# Fitting a minibinder to the tail terminator

The site on the tail terminator poses a problem of mixed chemistry: acidic, basic and hydrophobic side chains lie close together, so a binder must cover nonpolar surface without stranding the neighbouring charges. Our 63-residue minibinder presents two helices joined by a loop. All structures and binding effects here come from computation, not experiment.

Target sequence: MMITRKTPFAPGAARELLRSTPEFMELVGDDPQRITTRELPDPLRGPCVTIYTGVNRRQNIELSKPRLIVSVWVPAAEILVDQGIDMDPEELSWDVADLAGRIFDRHRQMGRGGGFEFRGVTWRSEWDAGPTTMVDRERGAESPLYRSVIEILMKVGSGPR

Starting binder: PPSPAERRRLRRRLRALLDQQFAIEERAREERGGIIDGMTPEERAEYDRLKRELREVLAELKA

Co-folded model of the target and the binder:
Amino acid sequence: MMITRKTPFAPGAARELLRSTPEFMELVGDDPQRITTRELPDPLRGPCVTIYTGVNRRQNIELSKPRLIVSVWVPAAEILVDQGIDMDPEELSWDVADLAGRIFDRHRQMGRGGGFEFRGVTWRSEWDAGPTTMVDRERGAESPLYRSVIEILMKVGSGPR
Amino acid sequence: PPSPAERRRLRRRLRALLDQQFAIEERAREERGGIIDGMTPEERAEYDRLKRELREVLAELKA
């Protein structure tokens, strides 16, 4: 009897990679709940990260590489000042997204046995696109949110040559 | 715990150390297509030194 194999949860793997990176955690106030695969926290007190699946191309299903949309969200300058952050919110969102991209890209090719582990699966990740900055007026309560987006390709990294 | 001004200084230093590690990684990838196999022994020693300094800066941030 054949049992349907579950697709590994790529957004969770990406979330845990960032949560396990102390240098990145410092930028999100050492709060793991600021890196989420679910709803953006409300209200935002500093940088937060959302990780969603992107659209996969159907034409090349032979070796699926889940595409992830990783967004860094930063509140308006007034809120950052209250939290002791002296930095332009758009630039901050860019800097945090850039660091995230580099952290993911580190695991693109780490030699034999490279990658990172999540729920017993070895993953590889590469930075594919971005950062792209934008202003989100729909999610901001009293002021806009500043958002920078990167795209990450994930792959289950196991198997022989 | 560090003051807000000291925290800003430490965060700038943290990113500077990371950028130096990233530069080594980029060079190594260009040579061999892999970070581990592409570093010279001298670069590996510097990379490891940077890692220790990162740990120290993080410890100060969490004091």

Each candidate adds swaps to the best design so far, the baseline, and is compared with it. Residues belong to the binder unless marked as the target's.

## The helical face

Given R15V+L54Q, the model expects greatly diminished binding. In helix 1, R15 forms a salt bridge with target D98 and a hydrogen bond to the backbone of target D95; valine can do neither. L54, in helix 2, only grazes target E23. The candidate has no reliable placement, so its contacts are unknown.

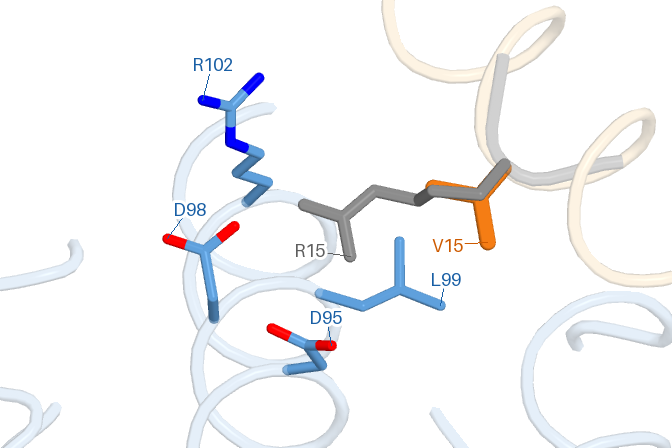
R15V near target D95, D98, L99 and R102, with the old side chain gray, the new one orange and target residues blue. In every panel, a dashed line is a polar contact in that particular model; some don't hold up in repeat predictions, and the text doesn't count them.

After Q21M+K62H, predicted affinity is far lower. Q21 only skims target R106, but K62, at the end of helix 2, pairs with target D30. A shorter, mostly neutral histidine may forfeit that attraction, though the uncertain complex cannot confirm this.

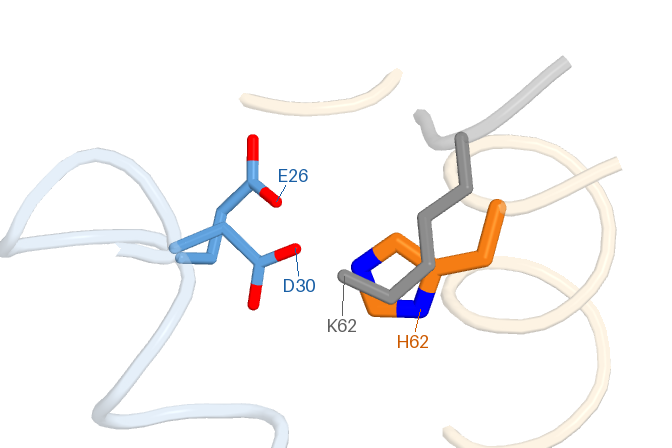
K62H near target E26 and D30.

For R15D+L18F+Q21N, computed binding worsens sharply, with no dependable pose. Aspartate would bring negative charge toward target D98, while phenylalanine must fit where L18 rests against target E23 and L99. Either could contribute, as could shortening Q21.

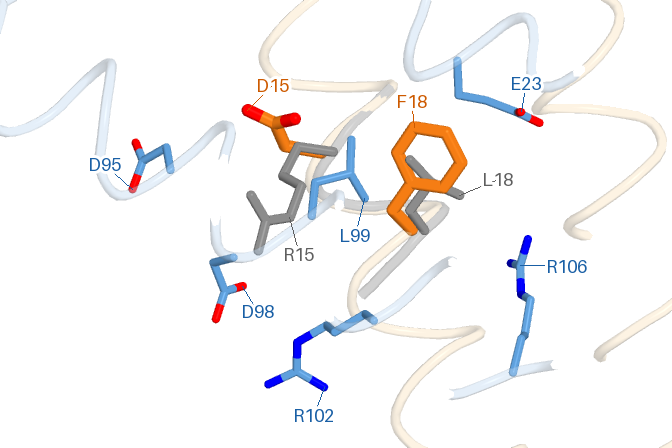
L18F and R15D, overlaid on the earlier pose, near target E23, D98 and L99.

Given R15K+I35E+L58N, expected binding is much weaker and the placement unclear. Lysine keeps the charge of R15, and I35 in the loop only brushes target R106 and M110. Asparagine, however, puts a polar amide where L58 covers target P22 and E23, a plausible cost.

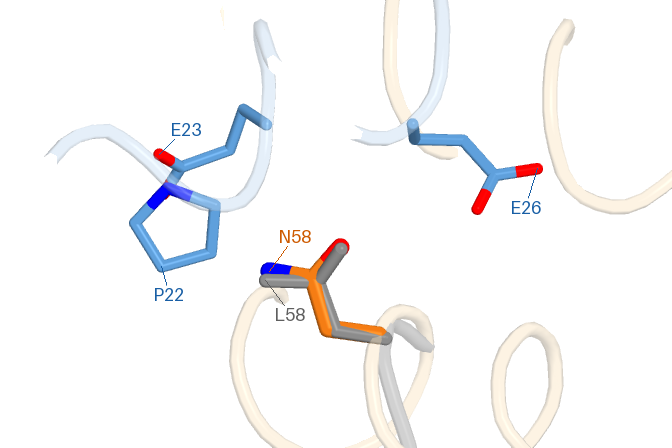
L58N, overlaid on the earlier pose, near target P22, E23 and E26.

After G33S+L58I+L61M, predicted affinity is lower. I58 still meets target P22 and E23, and M61 still meets target E26. But S33 loses glycine's faint touch on target Q109, and L14 leaves target E26. Keeping a surface hydrophobic need not preserve its fit.

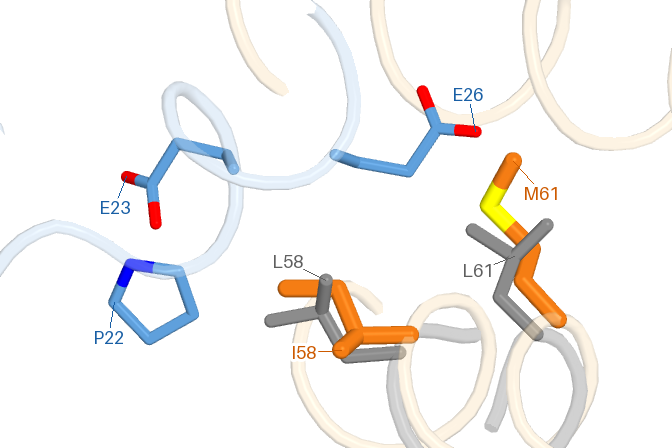
L58I and L61M near target P22, E23 and E26.

With F22L+L58K, modelled binding deteriorates greatly, and no pose is trustworthy. The ring of F22 lies against target L99 and R102, and leucine offers less surface. Lysine at 58 might suit target E23, but is a poor cover for target P22.

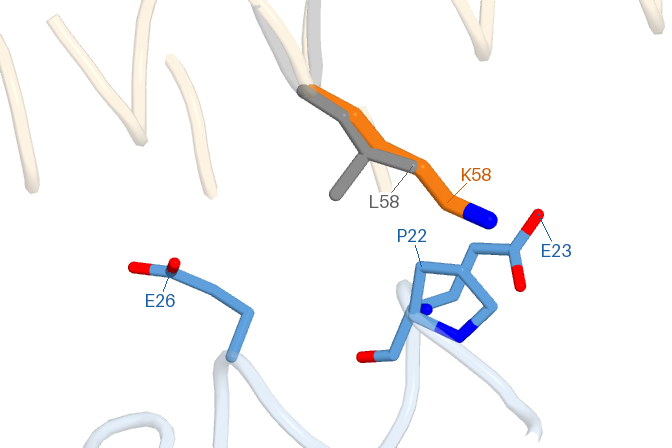
L58K, overlaid on the earlier pose, near target P22, E23 and E26.

Given R11Y+L61W, the model expects diminished binding. Y11 exchanges a salt bridge with target E26 for contact with target L27, M87 and D95. W61 stays against target E26, which L14 leaves. The gains, including a bridge from binder E26 to target R108, apparently do not repay the losses. The starting design remains the baseline.

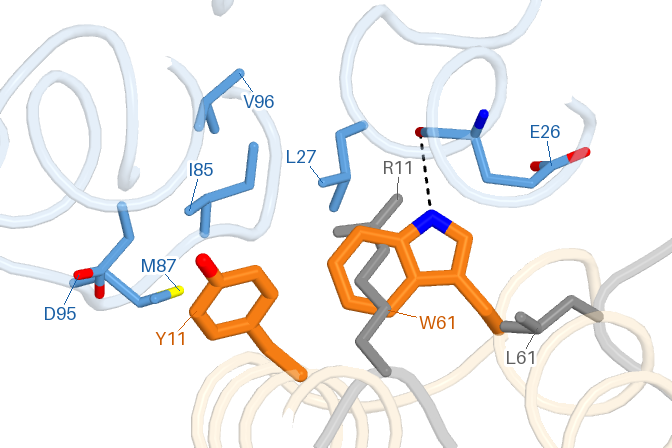
R11Y and L61W near target E26, L27, M87 and D95.

## The loop and its flanks

After I35P+D37E, predicted affinity is higher, and this candidate becomes the baseline. P35 settles against target G113 and G114, while the longer E37 reaches target R112, which D37 did not steadily engage. R29 also gains a hydrogen bond to the backbone of target R106 and contact with target Q109. Proline may stiffen the loop, and glutamate complements arginine, but their contributions cannot be separated.

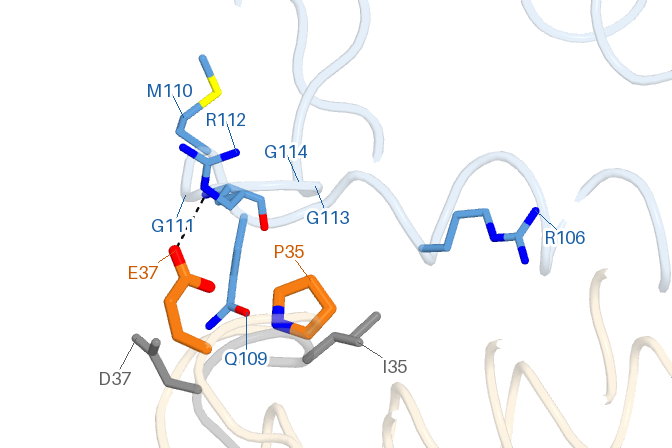
I35P and D37E near target R112, G113 and G114.

For G34S+Y47H, computed binding worsens. G34 lightly touches target Q109, and Y47, in helix 2, lightly touches target R106; neither replacement holds a steady contact. R29 also leaves target Q109, suggesting a looser fit here.

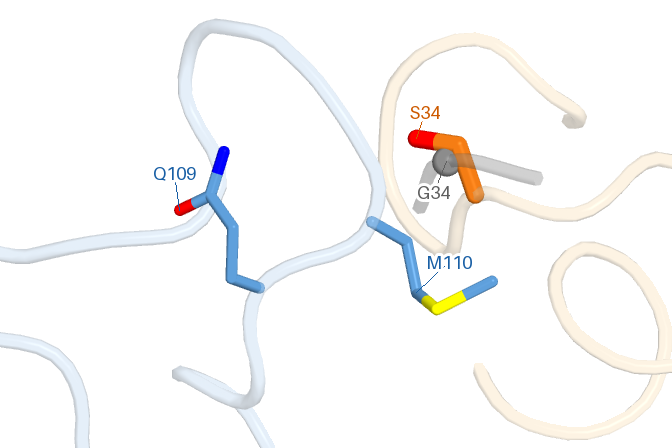
G34S near target Q109 and M110.

Given R29F+G34S+E43Q, expected binding falls steeply and the pose is unresolved. Phenylalanine cannot supply the hydrogen bond from R29 to the backbone of target R106, although it removes a positive charge near target R108. G34 and E43 have little or no target contact to lose.

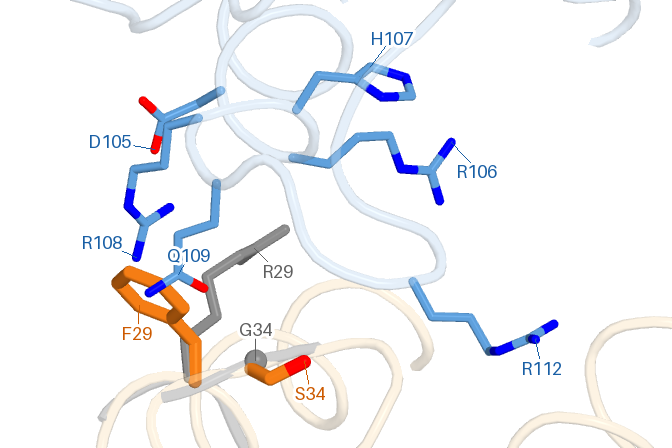
R29F and G34S, overlaid on the earlier pose, near target R106, R108 and Q109.

After Y47H alone, predicted affinity is far lower. The faint contact with target R106 disappears, and R11, L14 and R15 lose packing against target E26, E23 and L99, respectively. The local change hardly explains so large an effect.

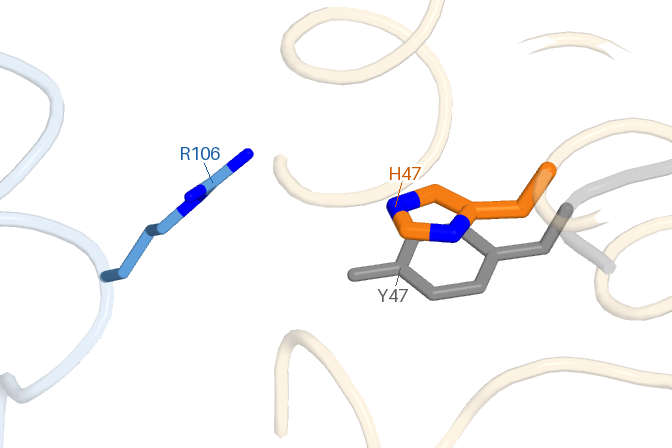
Y47H near target R106.

With G34S+I36F+Y47H, modelled binding improves, and all three swaps enter the baseline. Unlike I36, F36 engages target H107 and G114, and S34 now hydrogen-bonds to the backbone of target R112. H47 remains unengaged. L54 closes on target E23, while R7 loses its bridge to target E26 and R29 its hydrogen bond. Only I36F distinguishes this candidate from G34S+Y47H, so it makes the difference in this background, perhaps by anchoring the loop with its broad ring.

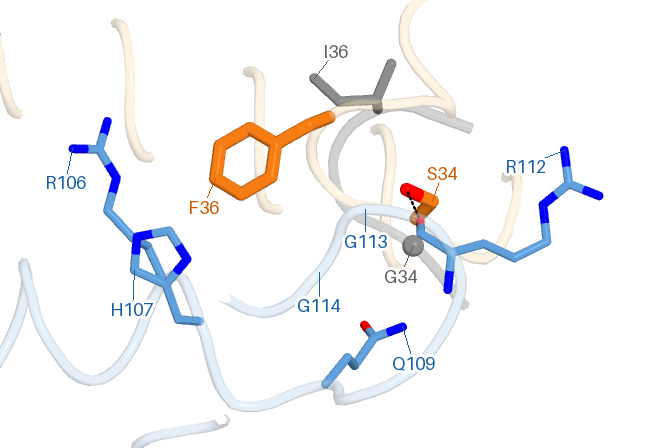
I36F and G34S near target H107, R112 and G114.

Given E43Q, the model expects improved binding, and the swap is carried forward. Neither side chain at this helix 2 position steadily touches the target, and R29 loses contact with target Q109. The contacts do not explain the gain.

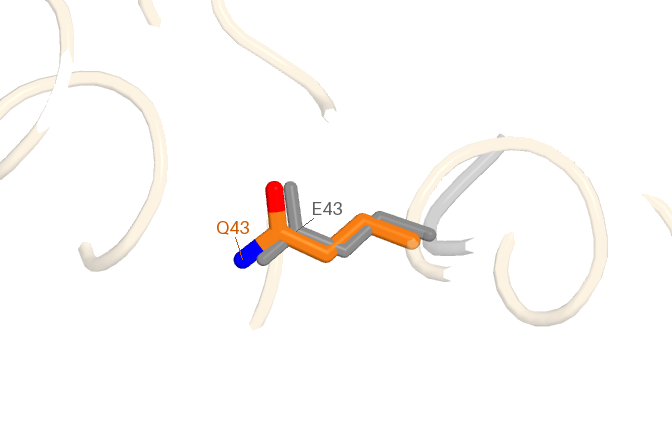
E43Q, with no target residue close enough to be drawn.

## Charge pairs and neighbouring packing

After E26R+P35I+E37D, predicted affinity is far lower. Binder E26 pairs with target R108, despite lying near target D105; R26 holds no steady contact. I35 meets target R106 instead of G114, and D37 only grazes target R112. R29 gains a bridge to target D105, but R32 loses its backbone hydrogen bond to target R112. Both the charge reversal and the reverted loop residues may contribute.

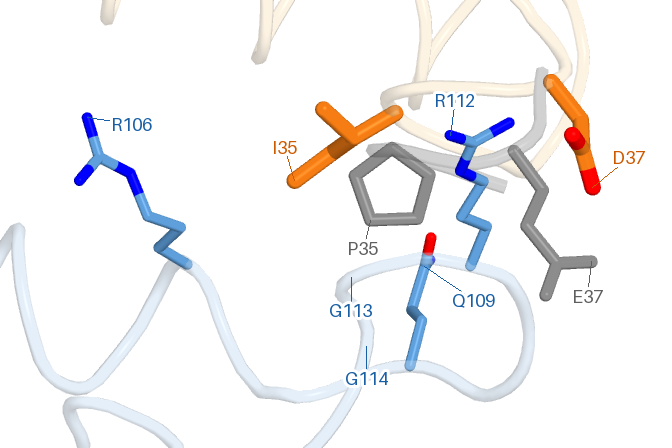
P35I and E37D near target R106, R112 and G114.

For L61Y, computed binding worsens sharply, leaving no credible placement. L61 rests against target E26, where tyrosine may fit poorly. Bulk alone is an inadequate explanation, since tryptophan kept this contact in an earlier background.

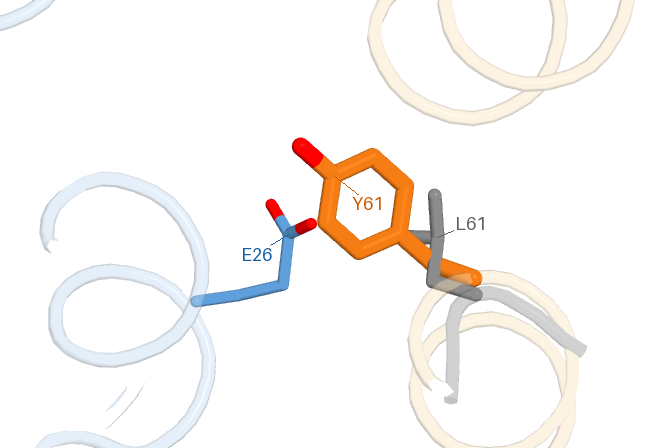
L61Y, overlaid on the earlier pose, near target E26.

Given R8K+L54K+L61V, expected binding is diminished. R8 engages target D86 through both a salt bridge and a hydrogen bond to its backbone, whereas K8 merely skims it. V61 retains contact with target E26, and K54 adds a bridge to target E23, but F36 leaves target H107 and G114. A new ion pair does not guarantee a net gain.

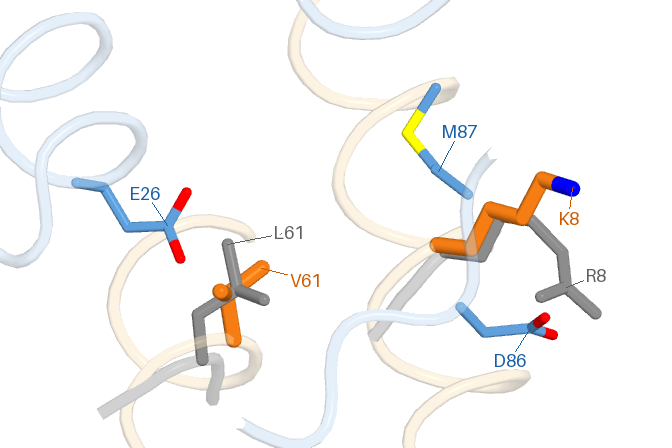
R8K and L61V near target E26, D86 and M87.

After F22I+E25M, predicted affinity is far lower and the pose uncertain. In the baseline, F22 spans target L99, R102 and R106, and E25 pairs with that same R106. Losing both ring and charge probably undermines this patch of helix 1.

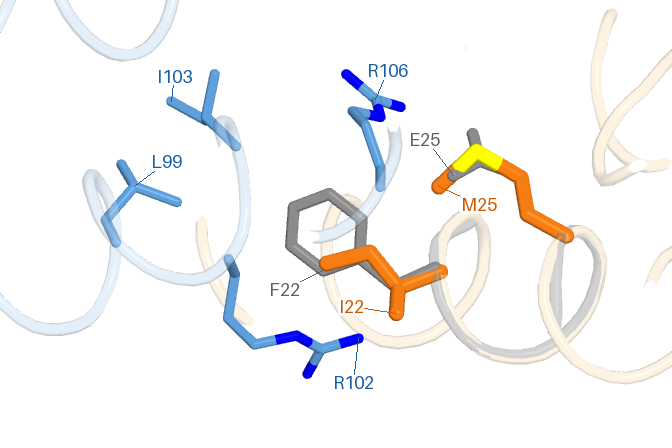
F22I and E25M, overlaid on the earlier pose, near target L99, R102 and R106.

With R8H+R15Y+K62N, modelled binding weakens greatly. Salt bridges to target D86, D98 and D30 give way to glancing contacts, and R32 and S34 lose their hydrogen bonds to target R112. Largely neutral side chains seem to serve these acidic positions poorly.

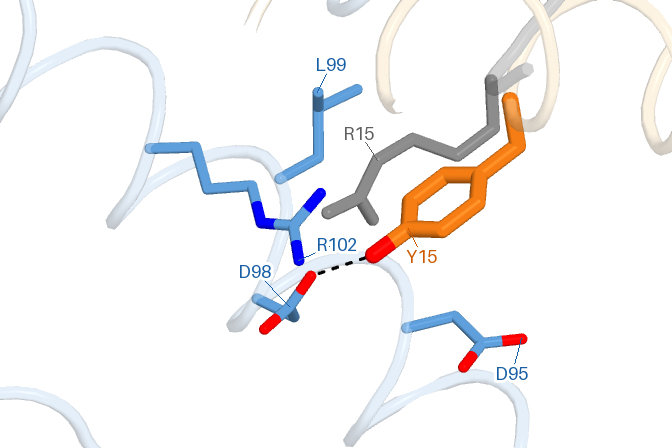
R15Y near target D95, D98, L99 and R102.

## The assembled interface

The best design carries G34S+I35P+I36F+D37E+E43Q+Y47H. It is predicted to bind far better than the start, with a confidently modelled interface.

Final binder: PPSPAERRRLRRRLRALLDQQFAIEERAREERGSPFEGMTPEQRAEHDRLKRELREVLAELKA

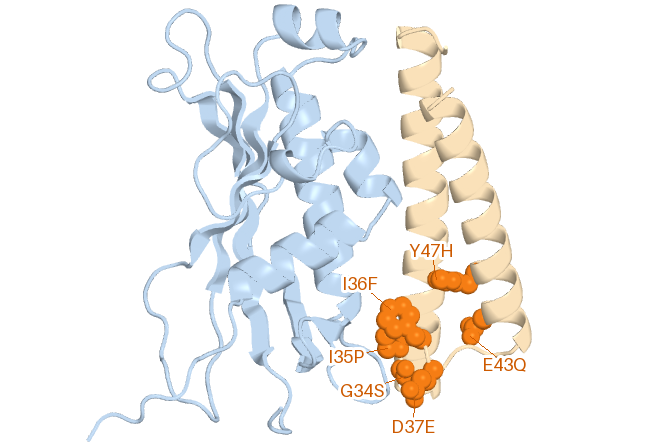
The final complex, with the target pale blue, the binder pale orange and side chains that differ from the start as orange spheres.

## What the target wants

The predictions favor hydrophobic helical contacts bordered by complementary charges. L14, L18, L54, L58 and L61 cover target P22, E23, E26 and L99, while aromatic F22 spans target L99, R102 and R106. Positive R8, R11, R15 and K62 meet target D86, E26, D98 and D30, respectively. Negative E25 and E26 on the binder meet target R106 and R108.

In the loop, the predictions favor a hydrogen-bonding serine at 34, proline at 35, an aromatic ring at 36 and glutamate at 37, together fitting target H107, R112 and G114. Glutamine at 43 is preferred for reasons the contacts do not reveal.

The clearest changes to avoid are L61Y, and Y47H without the accompanying loop swaps. The predictions also discourage removing the paired charges, replacing F22 with an aliphatic residue or making position 58 polar, although those warnings rest on combined swaps.